Biochemist: The target is a ferredoxin from Chitinophaga, or possibly one domain of it: MAIKDLTKVQKMVFICNGGTCAKGGADENTLALRAHLTKHGMDDEIHTVRTKCMGQCTSGPIIFIHPEGAWYGGVNPEIARDIATQHLLQNTLLKPQLCFPEPDALVLQPVTFSAAKAE

The starting design is an 88-residue minibinder: SMSREDFKEMLEFFKELFKDFLKQFKELGVSEKQGRRYFRLFVAAVESMFRAERRNSDLSDEDKKDIYKELKEMFDEMYDEFDKEMKS

Here is the predicted structure of the unmutated complex.
Amino acid sequence: MAIKDLTKVQKMVFICNGGTCAKGGADENTLALRAHLTKHGMDDEIHTVRTKCMGQCTSGPIIFIHPEGAWYGGVNPEIARDIATQHLLQNTLLKPQLCFPEPDALVLQPVTFSAAKAE
Amino acid sequence: SMSREDFKEMLEFFKELFKDFLKQFKELGVSEKQGRRYFRLFVAAVESMFRAERRNSDLSDEDKKDIYKELKEMFDEMYDEFDKEMKS
């Protein structure tokens, strides 16, 4: 994956594409998330990485976000787009999809987007 | 739940991913300072993932200890390789 200005990256998003998650549609989730990040001008600040099996939640497919430490499960393309807009842009947890940790254990850190257009 | 072999496979994946990032840093002319900022973020993210996996794993205490040692060794190798390649 090509990386341009790494000093602008503020969060990493790991998208599980291991066996069980791949069978559950992880490729579609990757495409949906990345397209939505691009639509909202978030590509410089949010770095997405496809990973092998992470095994965190039995209800895959899984997406993990650092530095928050949030593990989302049961992800489909609509949820992946909501992660982009709610969690990453609007700094708001998708509590129903959060597998780990408990919501009260998370401290969300807002991202400063140089090119983003809030919608 | 992740097995010991799953952890090993994940470690190998992150080693390969790190090598790809380092290659891109060199090709794009990323400064040592800029590259190190991203590298520290990457290490922190991987460590955060492994902490969660340890908590939710049903592996023995001995296996968890061995996995942590392997993770630490991987980070040491990455730091050494980063310094070798980016401090030239």

How does it sit?

Structural biologist: Structures and binding outcomes here are all computed, not measured. The binder lays two helices across the target's strands and neighbouring loops. Its first helix runs from target Met54 and Lys52 past Val49 to Leu6 and Ile3. Its second reaches from target Thr7 and Val9, over Met12 and Phe14, to Trp71 and Phe100. This design is our first reference, and each mutant is built on, and compared with, the best so far.

Biochemist: Take L28E with L41A. Binder Leu28 rests on target Ile3, and Leu41 on target Val9 and Met12. Can this mutant out-bind the reference in the predictions?

Structural biologist: No, it falls short, and has no reliable placement. Both edits remove hydrophobic contact surface, though either could be responsible.

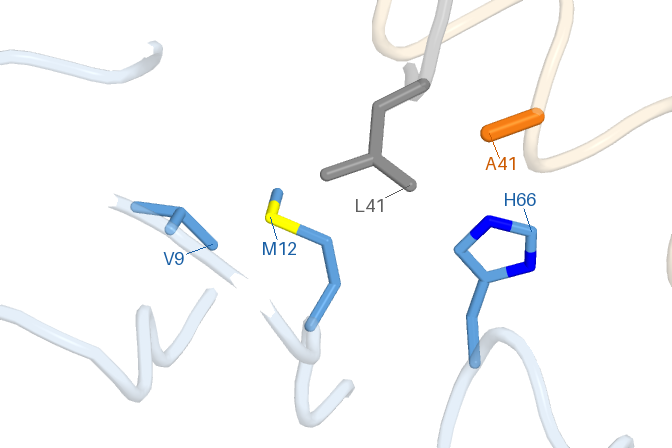
L41A near target Val9, Met12 and His66, with the old side chain gray, the new one orange and target residues blue. In every panel, a dashed line is a polar contact in that particular model; the text goes by what most predictions agree on, which may be fewer bonds.

Biochemist: Now L17F with Y38A. Binder Leu17 meets target Val49, while Tyr38 lies against target Leu6, Val9 and Met12 and hydrogen-bonds to His47. Is predicted binding stronger or weaker?

Structural biologist: Weaker, with the docking uncertain. Alanine probably leaves a hollow where the ring was, and phenylalanine may crowd target Val49.

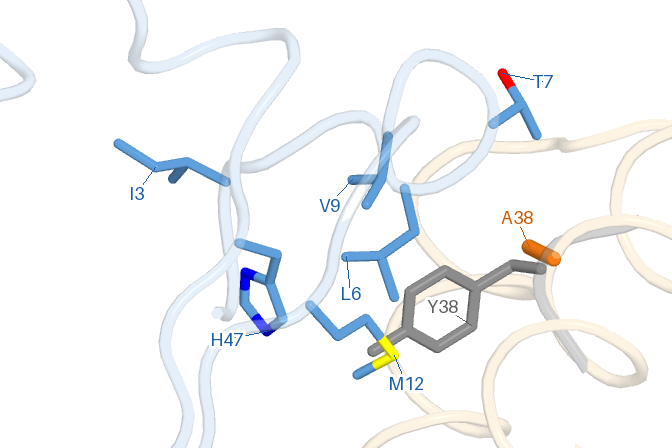
Y38A beside target Leu6, Val9, Met12 and His47.

Biochemist: Next, L17V with R37Q, changing that leucine and the arginine that hydrogen-bonds to the backbone of target Thr7 and Val9. Harmful or helpful to the modelled complex?

Structural biologist: Harmful. No dependable arrangement emerges. Both replacements are shorter and may fail to reach their partners.

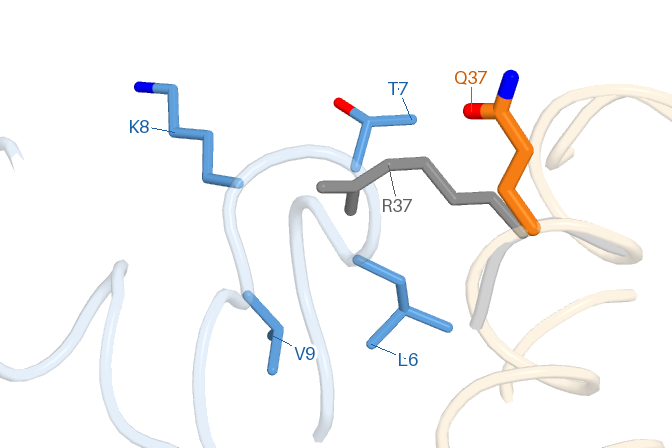
R37Q laid onto the reference's pose, near target Thr7, Lys8 and Val9.

Biochemist: In F13A with A45E, binder Phe13 leaves target Thr51 and Lys52, and Ala45 changes where it faces target Met12, Phe14 and His66. Is this expected to beat the reference?

Structural biologist: No, it falls short, without a settled position. Burying a carboxylate against hydrophobic side chains is probably costly, as may be losing the ring.

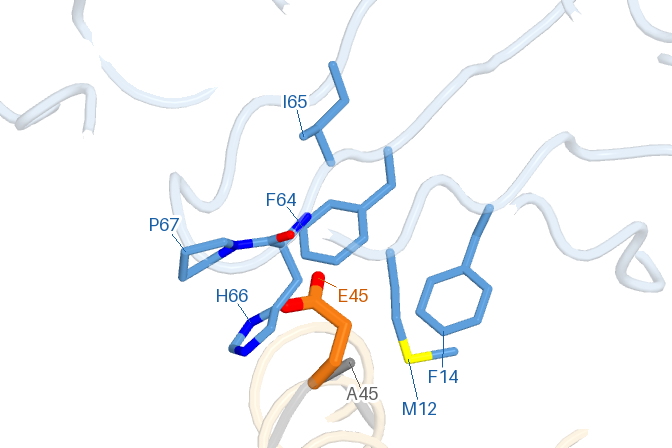
A45E laid onto the reference's pose, near target Met12, Phe14, Phe64 and His66.

Biochemist: Consider Y38F with A44S. Binder Tyr38 has its hydrophobic contacts and its bond to target His47, and Ala44 just grazes target His66. Stronger or weaker predicted binding?

Structural biologist: Much stronger, and this becomes the reference. Phe38 gives up target His47 but keeps Leu6, Val9 and Met12. Binder Ser44 and the backbone of Ala45 now hydrogen-bond to target His66, and binder Val30 reaches target Thr7. The ring seems to matter more than its hydroxyl, and serine may help anchor the helix, but their shares can't be separated.

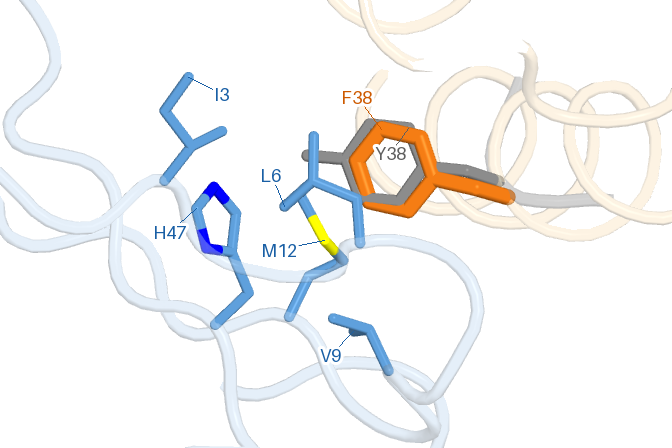
Y38F among target Leu6, Val9, Met12 and His47.

Biochemist: What about E9L with V30L? Binder Glu9 lies along target Lys52, and Val30, in the loop between helices, touches target Thr7. Do the predictions call that harmful or helpful?

Structural biologist: Very harmful, leaving no trustworthy placement. Leucine can't complement the lysine's charge, and the larger loop residue may not fit.

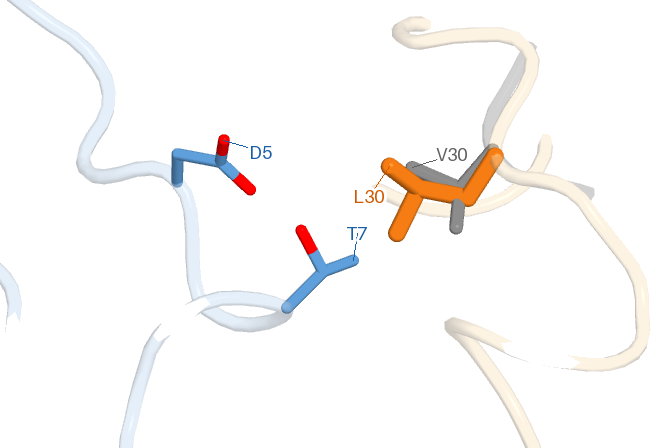
V30L laid onto the reference's pose, near target Asp5 and Thr7.

Biochemist: R37E with V46I changes the arginine bonded to the backbone of target Thr7 and Val9, and a valine skimming target Phe14. Can it outdo the reference's computed binding?

Structural biologist: No, it falls short. Neither new residue keeps a steady hold on the target. Glutamate can't donate hydrogen bonds to backbone carbonyls as arginine can, which plausibly contributes.

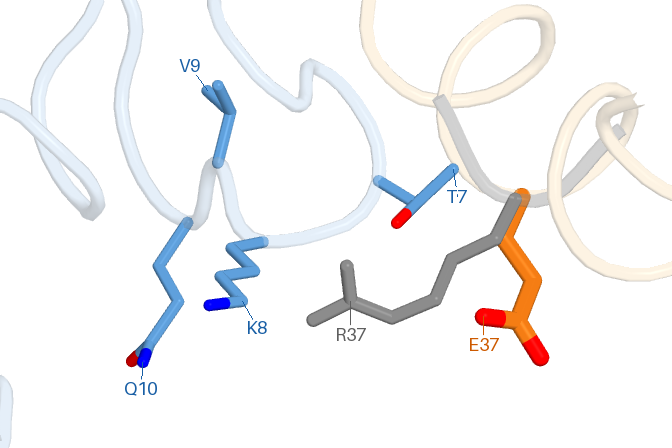
R37E near target Thr7, Lys8, Val9 and Gln10.

Biochemist: Then V46A with E53R, involving the same valine and the glutamate hydrogen-bonded to target Gln56. Is binding expected to be stronger or weaker?

Structural biologist: Much weaker. Arg53 bonds to the backbone of target Cys53 and touches Met54, but Ala46 makes no lasting contact. Binder Met2 loses target Met54, and binder Met10 loses target Thr51 and Lys52, so the arginine may be displacing its neighbours.

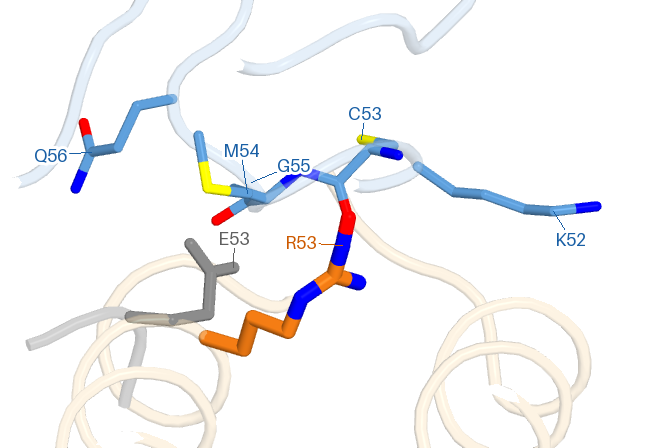
E53R beside target Cys53, Met54 and Gln56.

Biochemist: How about Q24M with A45N? Binder Gln24 touches target Ile3, and Ala45 nestles against target Met12, Phe14 and His66. Harmful or helpful, as modelled?

Structural biologist: Severely harmful, and the docking is unresolved. Asparagine may be too large and polar for the alanine's spot, as suspected for glutamate, though the methionine could contribute.

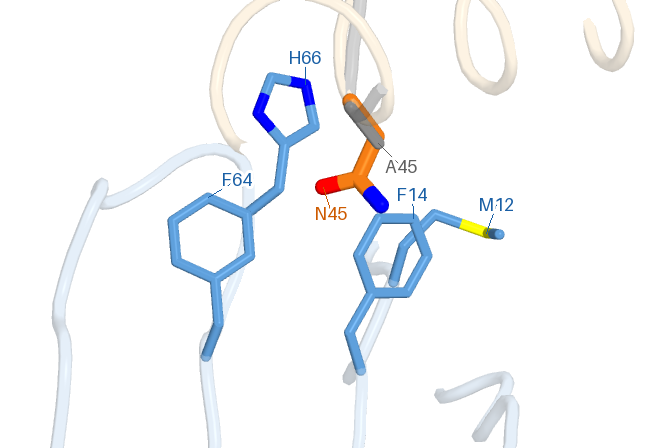
A45N laid onto the reference's pose, near target Met12, Phe14, Phe64 and His66.

Biochemist: Next is F14K with L17H. The binder's Phe14 meets the target's own Phe14, and binder Leu17 covers target Val49. Is this predicted to out-bind the reference?

Structural biologist: No, it falls far short, with no convincing fit. Charged and polar groups probably pay heavily to shed water over this hydrophobic strand surface.

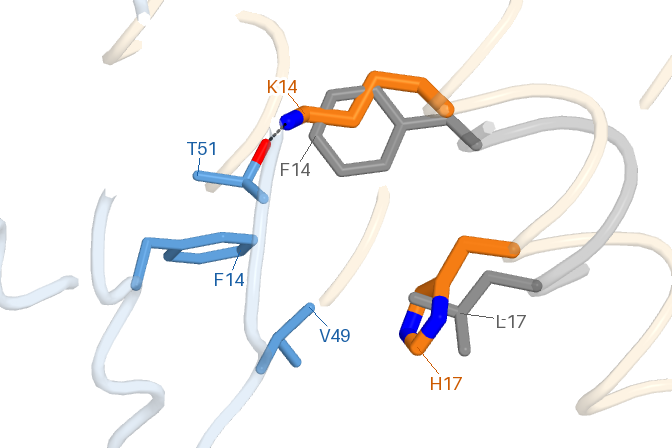
F14K and L17H facing target Phe14, Val49 and Thr51.

Biochemist: Take M10N with F25L. Binder Met10 contacts target Thr51, Lys52 and Met54, and Phe25 leans on target Leu6. Stronger or weaker in the predictions?

Structural biologist: Neither; about equal, so the reference stays. Asn10 hydrogen-bonds to the backbone of target Lys52 and Cys53, perhaps making up for lost packing. Leu25 still reaches target Leu6.

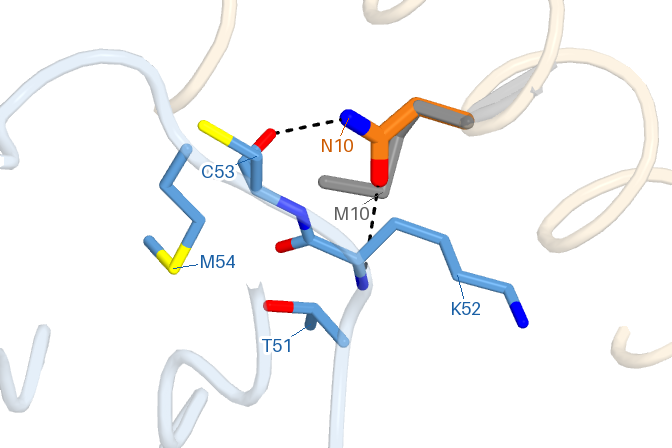
M10N beside target Thr51, Lys52, Cys53 and Met54.

Biochemist: A45W with M49L changes the alanine by target Met12, Phe14 and His66, and the methionine among target Phe14, Met54, Phe64 and Trp71. Harmful or helpful to the computed complex?

Structural biologist: Very harmful. The binder can't be placed with any assurance. Tryptophan likely overfills the alanine's space, and branched leucine may not follow the contours that flexible methionine does.

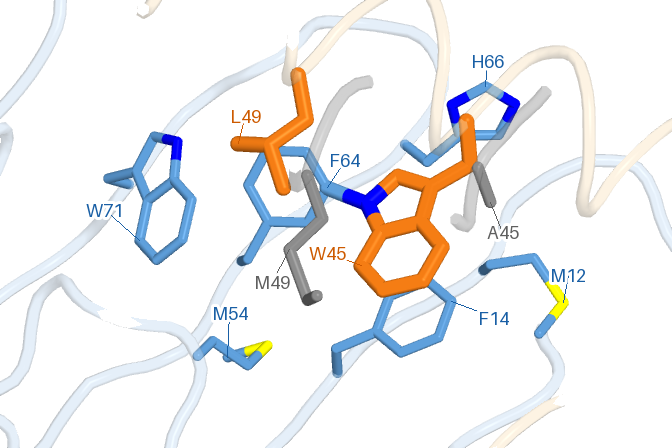
A45W and M49L near target Met12, Phe14, Met54, Phe64, His66 and Trp71.

Biochemist: Now F13H with F21L. Binder Phe13 spans target Val49, Thr51 and Lys52, while Phe21 brushes target Leu6. Can the mutant top the reference in predicted binding?

Structural biologist: No, it falls well short. His13 bonds to the backbone of target Arg50 and keeps Lys52, but loses Val49 and Thr51. Leu21 has no stable contact. One new hydrogen bond apparently doesn't repay the lost hydrophobic cover.

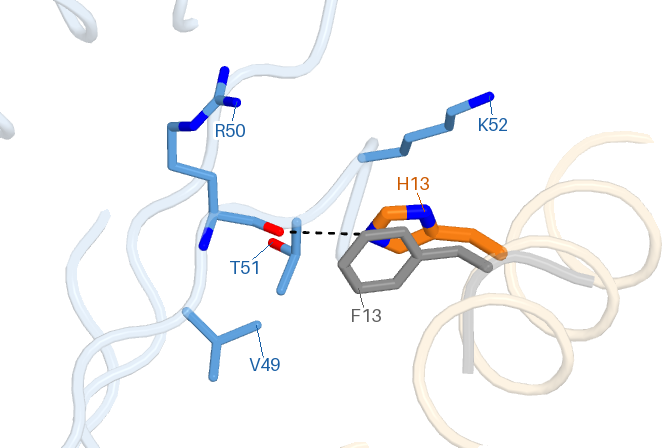
F13H beside target Val49, Arg50, Thr51 and Lys52.

Biochemist: F21Y with E53M alters that ring near target Leu6 and the glutamate bonded to target Gln56. Is modelled binding stronger or weaker?

Structural biologist: Stronger, so this is the new reference. Tyr21 settles against target Leu6 and hydrogen-bonds to His47, the partner that binder position 38 gave up. Met53 lies against target Met54, and binder Asn56 now meets target Gln56. Either the added hydroxyl or the uncharged, hydrophobic methionine could explain the gain.

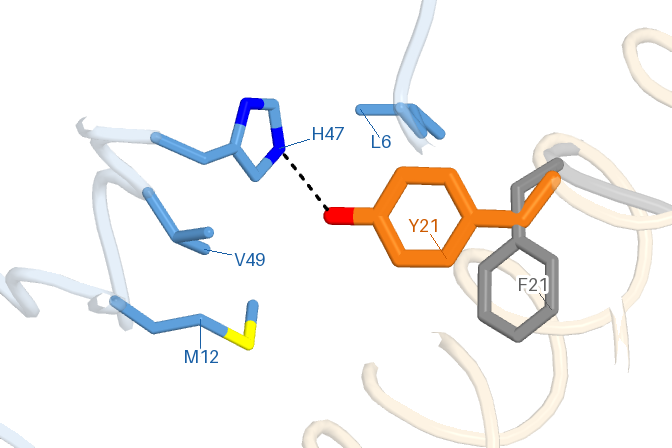
F21Y near target Leu6, Met12, His47 and Val49.

Biochemist: What of L28Q with A52G? Binder Leu28 sits on target Ile3, and Ala52 on target Trp71 and Phe100. Is that predicted to be harmful or helpful?

Structural biologist: Neither; roughly neutral, and it isn't kept. Both new residues make only glancing contact, while binder Gln24 gains a bond to the backbone of target Lys4. These outlying positions seem forgiving.

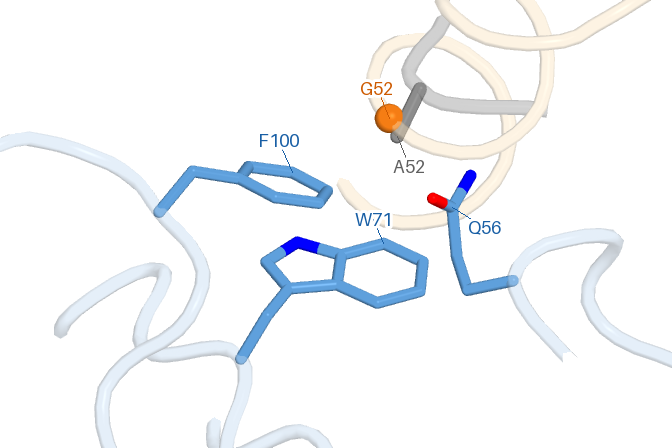
A52G near target Gln56, Trp71 and Phe100.

Biochemist: And F25L together with L28Q, where the old residues touch target Leu6 and Ile3 respectively? Can that out-bind the reference in the model?

Structural biologist: No, it ties, and the reference stands. Leu25 keeps target Leu6, and Gln28 hydrogen-bonds to target Asp5. Each edit has now appeared in two ties, suggesting that neither original side chain is essential.

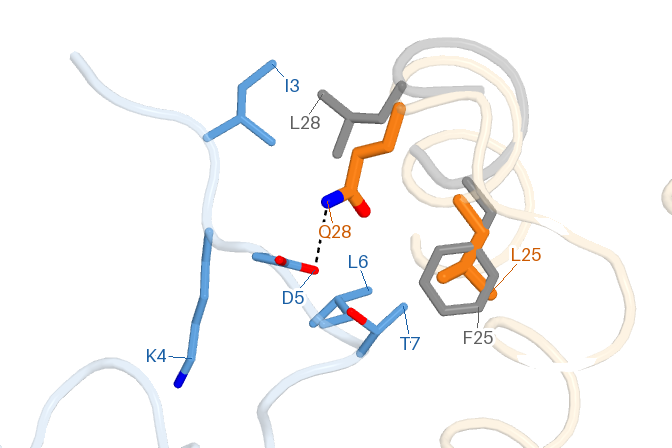
F25L and L28Q along target Ile3, Lys4, Asp5 and Leu6.

Biochemist: Consider E27T with F38R. Binder Glu27 hardly reaches target Ile3, while Phe38 fits against target Leu6, Val9 and Met12. Stronger or weaker computed binding?

Structural biologist: Far weaker. Thr27 has no consistent contact. Arg38 bonds to the backbone of target Thr7 and Val9, but binder Arg37 loses its bond to that threonine, and both Arg38 and binder Leu41 are off target Met12. The arginine probably competes with its neighbour while leaving hydrophobic surface uncovered.

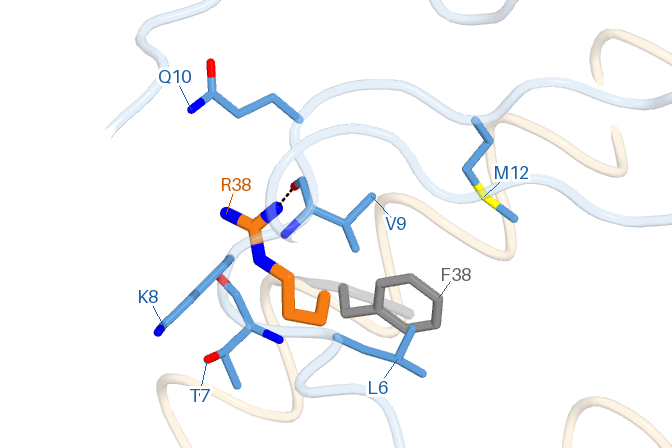
F38R near target Leu6, Thr7, Val9 and Met12.

Biochemist: Next, Y21F with Q24M. Binder Tyr21 touches target Leu6 and bonds to His47, and Gln24 lightly skirts target Ile3, Lys4 and Leu6. Harmful or helpful to the predicted complex?

Structural biologist: Harmful. Phe21 keeps target Leu6, and Met24 lies against target Ile3 and Leu6, but the bond to His47 is gone. That points to the hydroxyl, although Q24M was also in an earlier losing mutant and may share the blame.

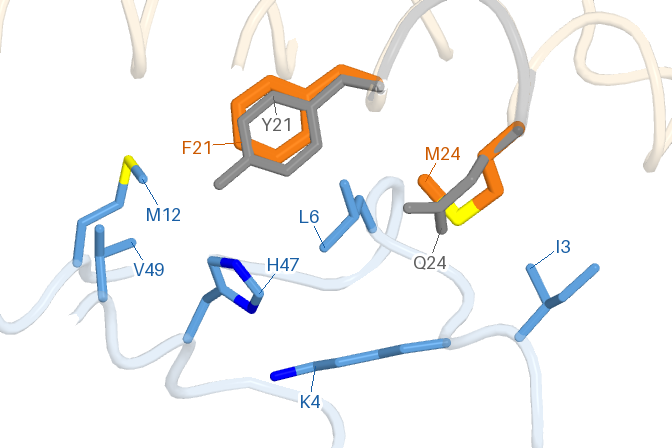
Y21F and Q24M near target Ile3, Leu6 and His47.

Biochemist: Take F38D with F42N. Binder Phe38 covers target Leu6, Val9 and Met12, and Phe42 also meets that methionine. Can this mutant beat the reference's expected binding?

Structural biologist: No, it falls far short. Asp38 retains only target Leu6, and Asn42 still touches target Met12, while binder Val30 loses target Thr7 and Arg37 its bond there. Small polar groups probably make poor substitutes for rings on this patch.

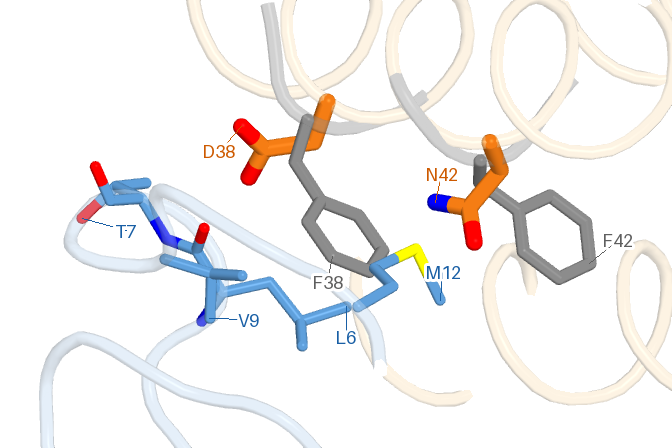
F38D and F42N facing target Leu6, Val9 and Met12.

Biochemist: Which design comes out best overall?

Structural biologist: The one carrying Y38F, A44S, F21Y and E53M. It is predicted to bind far better than the start, with a confidently modelled interface. Its sequence is: SMSREDFKEMLEFFKELFKDYLKQFKELGVSEKQGRRFFRLFVSAVESMFRAMRRNSDLSDEDKKDIYKELKEMFDEMYDEFDKEMKS

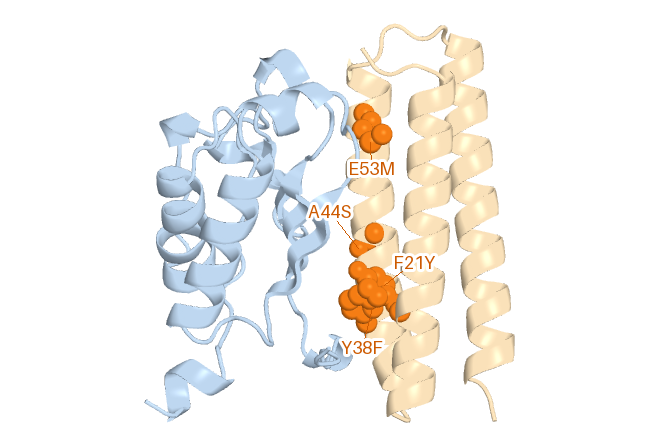
The whole final complex, with the target pale blue, the binder pale orange and side chains that differ from the start as orange spheres.

Biochemist: So what does this target want from a binder?

Structural biologist: Every edit came paired, so single positions are read by inference. The predictions favor continuous hydrophobic cover: binder Phe38, Leu41 and Phe42 over the target's Leu6, Val9 and Met12 patch, Phe13, Phe14 and Leu17 across its strands, and Met49 and Met53 near target Met54. Binder position 45 seems to need something as small as alanine.

Around that core, they favor well-placed polar partners: binder Ser44 for target His66, Tyr21 for target His47, Arg37 for the backbone of target Thr7 and Val9, and Glu9 in a salt bridge with target Lys52. Binder positions 10, 25, 28 and 52 tolerate some change. The predictions argue against charges in the hydrophobic centre, bulk at position 45, and giving up an aromatic ring's cover merely to gain a hydrogen bond.